The target is an HTH crp-type domain-containing protein from a Gemmatimonadota bacterium, possibly just one domain of it. The binder is an antibody Fv.

Target sequence: MSRRLRRVDEKVGSLVLLDVNGRVAQLLLDLADEAGSDKITRRLTHHTIAQMIGSSRETVSRTMRELVDRGYIEISRREILIRDRAALEASAGRS

Starting binder: VH: EVQLVQSGPELKKPGASVKVSCKASGYTFTSKRMNWVRQAPGQGLEWMGWIRTDTGKTTYADDFKGRFVFSLDTSVSTAYLQISSLKAEDTAVYYCERSFLEGNWGQGTLVTVSS VL: DIQVTQSPSSLSASVGDRVTITCITSTDDLSYFNWYQQKPGKVPKLLISGASFLQPGVPSRFSGSGSGTDFTLTISSLQPEDVATYYCLQDNGLLATFGQGTKVEIK

Predicted complex (target, then binder):
Amino acid sequence: MSRRLRRVDEKVGSLVLLDVNGRVAQLLLDLADEAGSDKITRRLTHHTIAQMIGSSRETVSRTMRELVDRGYIEISRREILIRDRAALEASAGRS
Amino acid sequence: EVQLVQSGPELKKPGASVKVSCKASGYTFTSKRMNWVRQAPGQGLEWMGWIRTDTGKTTYADDFKGRFVFSLDTSVSTAYLQISSLKAEDTAVYYCERSFLEGNWGQGTLVTVSS
Amino acid sequence: DIQVTQSPSSLSASVGDRVTITCITSTDDLSYFNWYQQKPGKVPKLLISGASFLQPGVPSRFSGSGSGTDFTLTISSLQPEDVATYYCLQDNGLLATFGQGTKVEIK
């Protein structure tokens, strides 16, 4: 199976099995892995994140704020920095 | 039930210091950051900054870098705001607020600075 | 730095009128956006979180909308108890900024 097909299968499984918090965490980890860095510099909006995970912008906005409050991520100048990868992985069901 | 209970009103002279407390209950104190918000008489709300209750890391709005210091005592689930070298323009109500997510505000502490 | 421009600074309307308050931010997205009501001598009350999520116990005549840099609070039918000052808040996870406030009065 190609790397691309396996990645699609994993993303579909995450959306089916996770609540919105887990789906956001999974997306951020996927984007960081694609970038090869815990710093996500791709321009994102809460709207585009909501489209990617099949949720509302309002729910994503609240979820992102919760991740910041817990110290799992940090947002600076439109960059998202993963500060606690282990905790974010746990939220996404990646033990 | 989440509660934030602040210390009582303060009357101070210019040049003095004041320390406002905000005691939290009804949740895990270290799970949410604490904001401080100022409101001068007849004026709007001003965000002063926040403190992470798990690490003690602080962020101050530009106008509040200097004489304003946030601190914690996690053993009693309490956040503090200390203002040094008080000026008359520091007269205001000071609020603590939990994380801006759920609308949990302290009742406010009036600090009056007058000669 | 976040800059938030709230308009109008005050308004006067009749009971039953539709009222709209607007906040425009200097930067777009990844921000959390709230609306607060404050009556004289009272602590601020959260009405709307995350731009449009109505808080429990808040009357349904209040609604919030917007995304990006433009956000609105709407009162569909103004009531006497809605006389208050309203504030928006933009919080980007690092910095937060309140709008200047809108004082709402009954004619």

The site spans helical residues such as His46 and the stretch from Arg57 to Asp69, strand residues including Glu74, Ile75 and Ile80, and loop residues including Arg43, Leu44 and Arg78. Binder residues carry H: or L: for the heavy or light chain, target residues have no prefix, and numbering runs sequentially along each chain. Nothing here is measured in a lab: every structure and outcome is a computer prediction. The starting design is our current lead.

Q: The starting design has no reliable pose, so its contacts are unknown. Is the L:L30Q+L:S31T variant, in CDR-L1, predicted to bind worse?

A: Yes, worse. It trades a hydrophobic leucine for a polar glutamine and adds a methyl group next door, but with neither design placed reliably, we cannot say why that hurts.

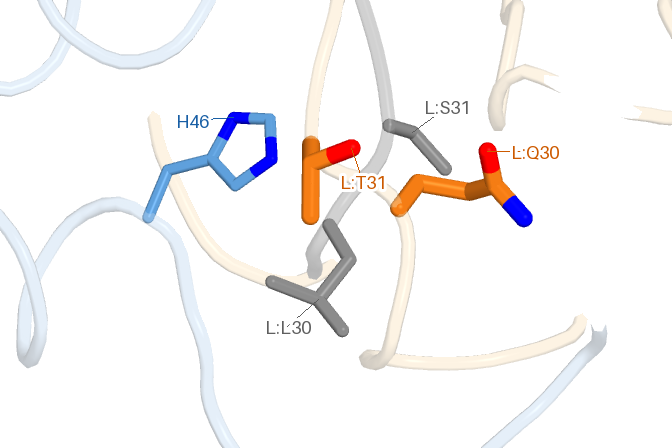
L:L30Q+L:S31T near His46, with the old binder laid onto the new pose; in close-ups, old side chains are gray, new ones orange and target residues blue. The close-ups each come from a single predicted structure, whose polar contacts are dashed; some don't hold up in repeat predictions, and the text doesn't count them.

Q: L:Asp29, in the same loop, has no known partner. Does L:D29P strengthen predicted binding?

A: No, it weakens. Proline removes a negative charge and restricts the backbone. Either could matter, and the pose remains too uncertain to decide.

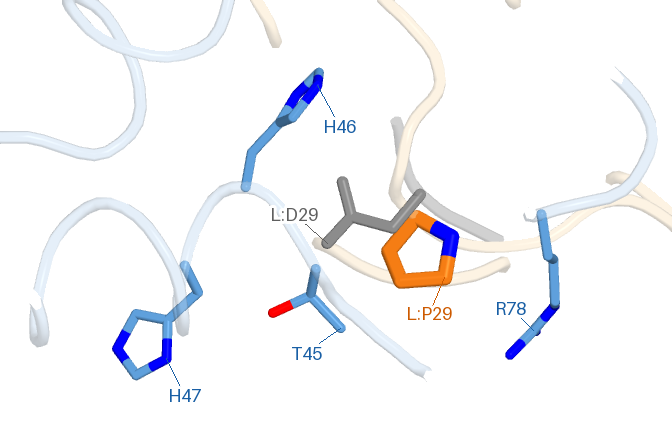
L:D29P with Thr45, His46, His47 and Arg78.

Q: Next is H:Glu102 in CDR-H3, also without assignable contacts. Which way does H:E102D shift predicted affinity?

A: Neither way; it is likely unchanged. The acid is shorter but keeps its charge, and no dependable pose emerges. We stay with the starting design.

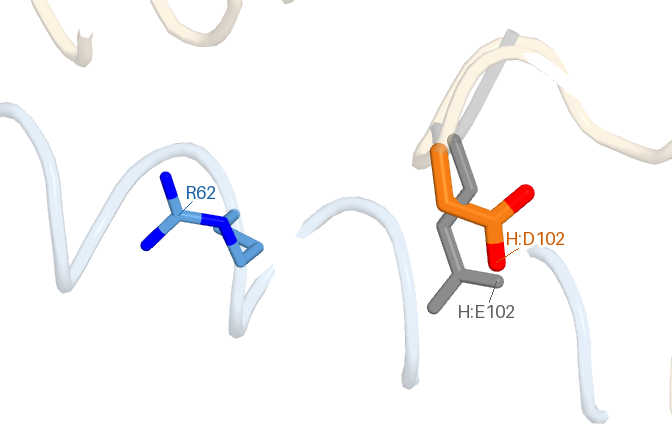
H:E102D with Arg62.

Q: Take three unplaced residues in CDR-H1, CDR-H3 and CDR-L3. Is H:K32P+H:F100K+L:G93Y expected to bind worse than the current lead?

A: No, better, and a credible pose appears. H:Pro32 rests against Asp69. H:Lys100 lies against Arg65, despite their like charges. L:Tyr93 packs against Arg65, Val68 and Ile75, plausibly covering a nonpolar patch that glycine cannot. This variant alone cannot divide the credit, and all three mutations enter the current lead.

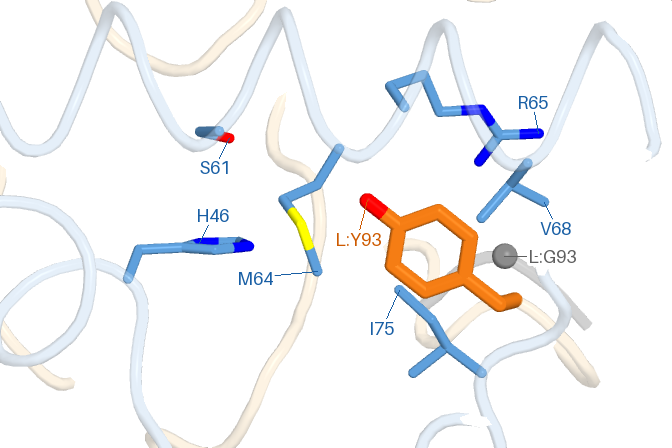
L:G93Y with His46, Ser61, Met64, Arg65, Val68 and Ile75.

Q: L:Thr27, in CDR-L1, makes no lasting contact with the target. Does L:T27L strengthen binding in the model?

A: No, it stays about the same. Leucine finds no partner either. Elsewhere, hydrogen bonds form from the L:Leu30 backbone to His46 and from L:Tyr93 to the Arg65 backbone, while L:Asp29 loses its salt bridges to Arg43 and Arg78. These changes may offset each other, and we keep threonine.

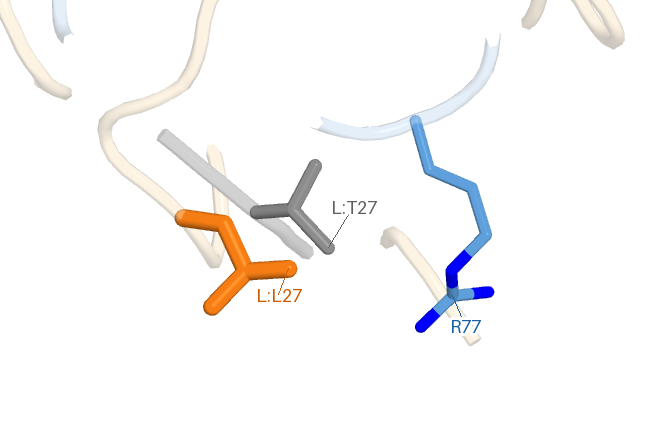
L:T27L with Arg77.

Q: L:Tyr93 sits against Arg65, Val68 and Ile75. In which direction does L:Y93V move predicted affinity?

A: Sharply downward, and the pose becomes unreliable. Valine is hydrophobic but short, and probably cannot span the surface the ring covers. Since this mutation stands alone, it shows that the current lead depends on its tyrosine.

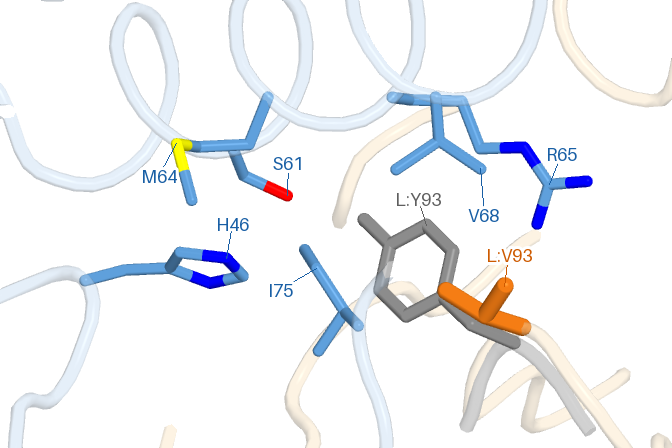
L:Y93V laid onto the earlier pose, with His46, Arg65, Val68 and Ile75.

Q: H:Lys100 lies against Arg65, positive beside positive. Is the H:K100L variant a worse predicted binder?

A: No, they are comparable. Leucine only grazes Arg65, and H:Arg52 loses a salt bridge with Glu74. Relief from repulsion may be cancelled by lost contact, or the position may matter little. Lysine stays.

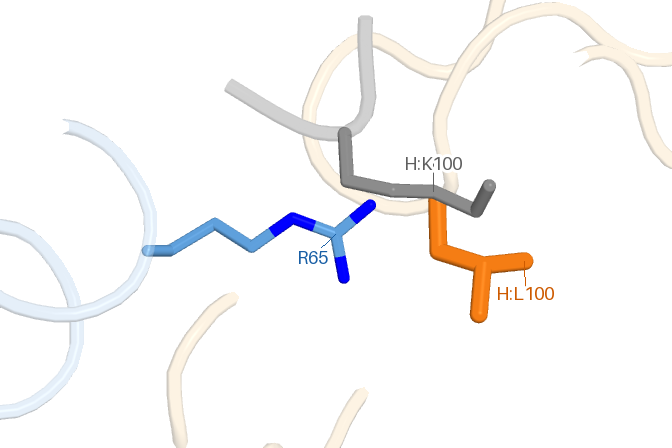
H:K100L with Arg65.

Q: H:Ser31 brushes Asp69, while L:Leu30 nestles among Leu44, Thr45, His46, Ile75 and Ile80. Does H:S31G+L:L30Y strengthen computed binding?

A: No, it is about level. H:Gly31 skims Arg70 and Gly71. L:Tyr30 keeps most of leucine's packing and hydrogen-bonds to the Leu44 backbone, while L:Tyr93 gains a bond to the Ser61 backbone. This largely hydrophobic patch seems to accept either large side chain. Neither mutation is kept.

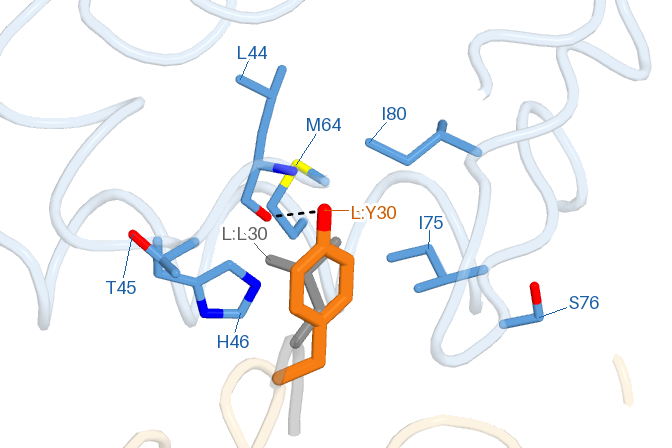
L:L30Y with Leu44, Thr45, His46, Ile75 and Ile80.

Q: L:Ser31 makes only light contact with His46 and Ser61. Which way does L:S31T move expected affinity?

A: Upward. The L:Thr31 backbone hydrogen-bonds to His46, and H:Pro32 gains packing against Arg70. Because the bond comes from the backbone, branched threonine may help by settling the loop's shape. Its earlier pairing with L:L30Q fared worse, which casts suspicion on the glutamine, although the background differed too. L:S31T joins the current lead.

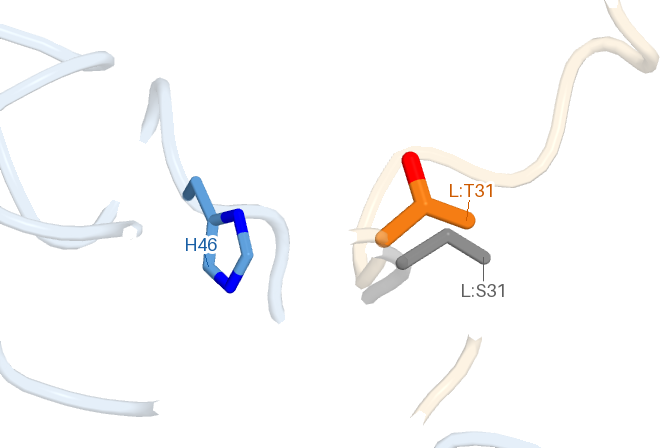
L:S31T with His46.

Q: L:Asp28 has no persistent contact here. L:Tyr93 now hydrogen-bonds to His46 and packs against it, Met64, Arg65, Val68 and Ile75. Is L:D28G+L:Y93H predicted to bind worse?

A: Yes, far worse, with no trustworthy pose. Histidine is smaller and more polar than tyrosine, and a poor fit would agree with the valine result. Glycine could also loosen CDR-L1, so the blame is uncertain.

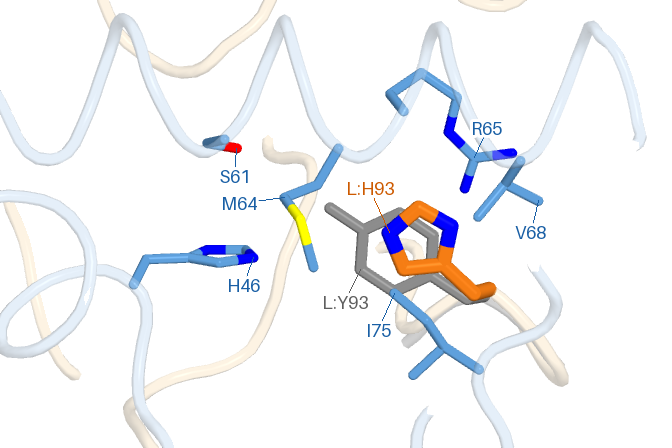
L:Y93H laid onto the earlier pose, with His46, Met64, Arg65, Val68 and Ile75.

Q: H:Ser31 brushes Asp69, H:Thr55 in CDR-H2 has no steady partner, and L:Tyr93 holds the contacts just described. Does H:S31D+H:T55Y+L:Y93F strengthen modelled binding?

A: No, it weakens, though a pose survives. L:Phe93 keeps most of the packing but cannot hydrogen-bond to His46, and H:Asp31 brings an acid near Asp69. H:Tyr55 bonds to Glu74 and packs against Arg83, and the H:Ser99 backbone bonds to Arg65. Meanwhile H:Pro32 loses Arg70 and H:Leu101 loses Arg65. The missing hydroxyl is a plausible cost, but it is not isolated.

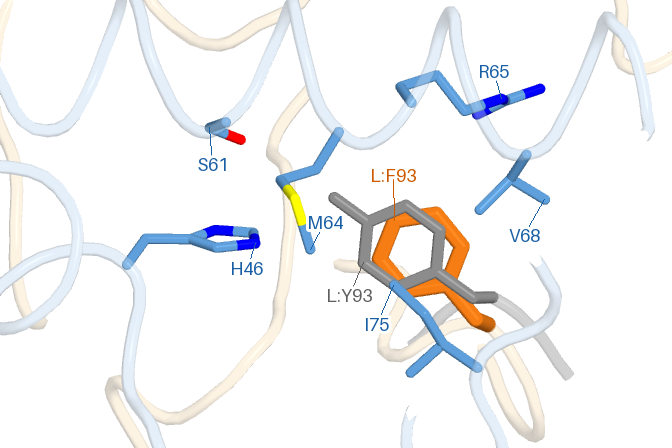
L:Y93F with His46, Met64, Arg65, Val68 and Ile75.

Q: In the current lead, L:Asp29 just reaches Thr45, and L:Phe53 in CDR-L2 lies across Glu58, Thr59 and Arg62. Where does L:D29F+L:F53L send predicted affinity?

A: Steeply downward, leaving no reliable pose. Leucine may cover the helix less well than a flat ring. Removing the acid may also cost attraction to Arg43 and Arg78, its earlier partners, which would fit the L:D29P result. Either mutation could be responsible.

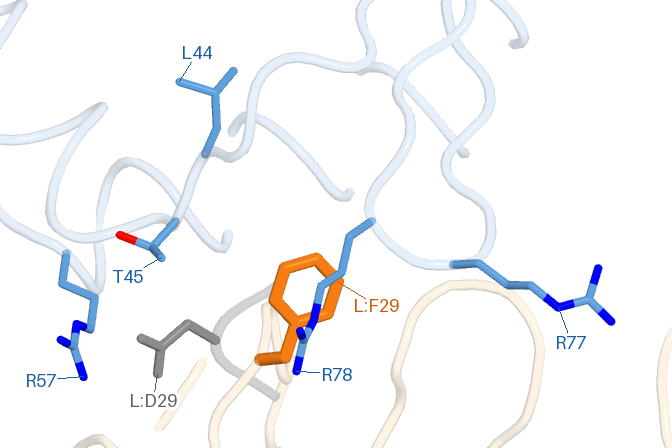
L:D29F laid onto the earlier pose, with Leu44, Thr45, Arg57, Arg77 and Arg78.

Q: H:Lys100 contacts Arg65, the L:Thr31 backbone bonds to His46, and L:Phe53 covers Glu58, Thr59 and Arg62. Is H:K100F+L:T31N+L:F53H expected to bind worse?

A: Yes, much worse, and its placement is uncertain. Asparagine lacks threonine's branching next to the backbone, histidine makes a packing ring more polar, and H:Phe100 restores a starting residue. Both variants that replace L:Phe53 fare badly, which is suggestive, but neither changes it alone.

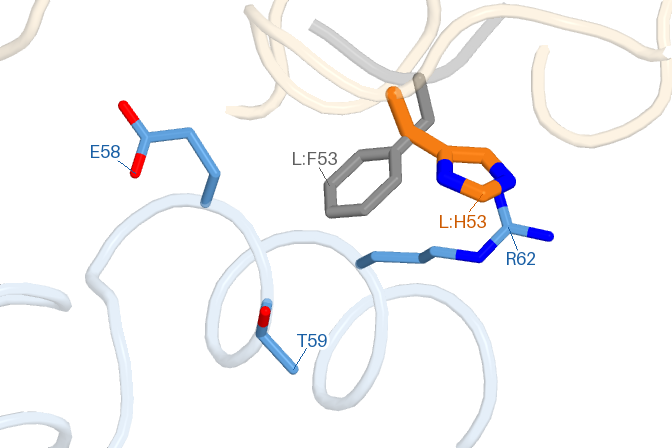
L:F53H with Glu58, Thr59 and Arg62.

Q: In CDR-L3, L:Asp91 forms a salt bridge with Arg65, and L:Leu94 lightly touches Ile75 and Ser76. Does L:D91I+L:L94E strengthen predicted binding?

A: No, it becomes far weaker, and the model cannot place the binder with confidence. Isoleucine cannot pair with Arg65, while glutamate puts a charge near hydrophobic Ile75. The lost salt bridge is the likelier cause, though the two are not separated.

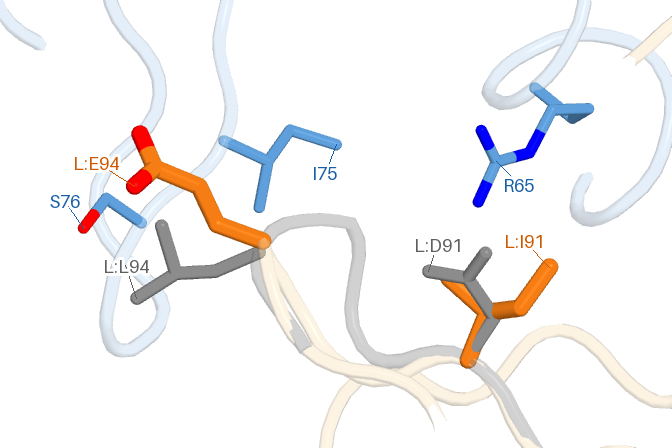
L:D91I+L:L94E laid onto the earlier pose, with Arg65, Ile75 and Ser76.

Q: L:Gly50 in CDR-L2 skims Glu58 and Arg62, and L:Asn92 in CDR-L3 skims Ile75. Which way does L:G50F+L:N92D shift predicted affinity?

A: Strongly upward. L:Phe50 packs against Ser61, Arg62 and Arg65, while L:Asp92 still only skims Ile75. Around them, H:Arg33 gains packing against Arg65, L:Tyr32 hydrogen-bonds to Arg65, and H:Arg52 bonds to the Asp69 backbone. H:Pro32 loses Arg70, and H:Leu101 loses Arg62 and Arg65. The ring probably fills space that glycine leaves empty, though the added acid may also suit this arginine-rich surface. Both mutations are kept.

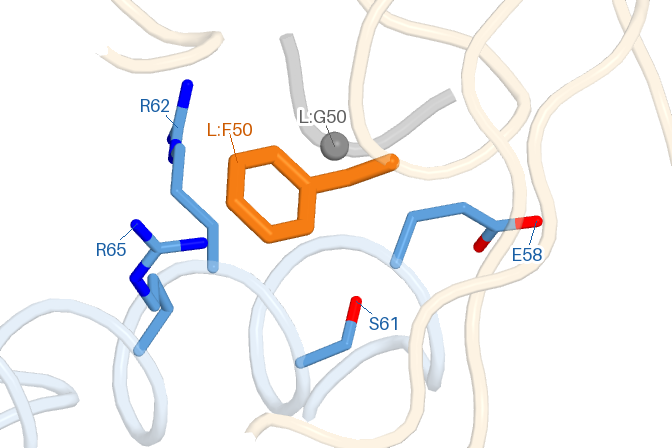
L:G50F with Glu58, Ser61, Arg62 and Arg65.

That variant is the best overall. It carries H:K32P+H:F100K+L:S31T+L:G50F+L:N92D+L:G93Y, has a confidently modelled interface, and is predicted to bind far better than the start.

Final binder: VH: EVQLVQSGPELKKPGASVKVSCKASGYTFTSPRMNWVRQAPGQGLEWMGWIRTDTGKTTYADDFKGRFVFSLDTSVSTAYLQISSLKAEDTAVYYCERSKLEGNWGQGTLVTVSS VL: DIQVTQSPSSLSASVGDRVTITCITSTDDLTYFNWYQQKPGKVPKLLISFASFLQPGVPSRFSGSGSGTDFTLTISSLQPEDVATYYCLQDDYLLATFGQGTKVEIK

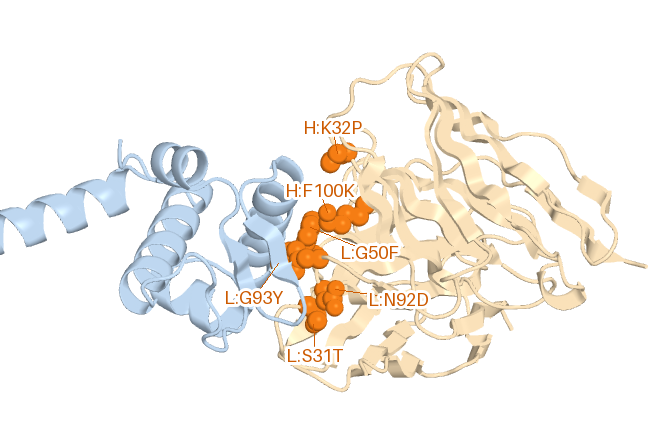
The final complex, with the target pale blue, the binder pale orange and side chains that differ from the start as orange spheres.

So what does this target want? The predictions favor an interface carried mainly by the light chain and centred on Arg65 and His46. The clearest preference is tyrosine at L:93, with its ring against Met64, Arg65, Val68 and Ile75 and its hydroxyl available for hydrogen bonding. Threonine is preferred over serine at L:31, beside His46, and L:30 suits a large side chain such as leucine or tyrosine against Leu44 and Ile80.

With less certainty, since they change only alongside other mutations, phenylalanines at L:50 and L:53 suit the helix around Arg62, and aspartate at L:91 suits Arg65, which L:Tyr32 also hydrogen-bonds. At the edge, L:Asp28 pairs with Arg43, and L:Asp29 with Arg43 and Arg78. The heavy chain adds H:Pro32 and H:Arg52 at Asp69, H:Arg33 against Arg65, and H:Lys57 paired with Glu74.

The predictions argue against shrinking the aromatic side chains, making the packing residues more polar, or removing the acids that face arginines. Leucine at L:27 or H:100 brings no predicted gain.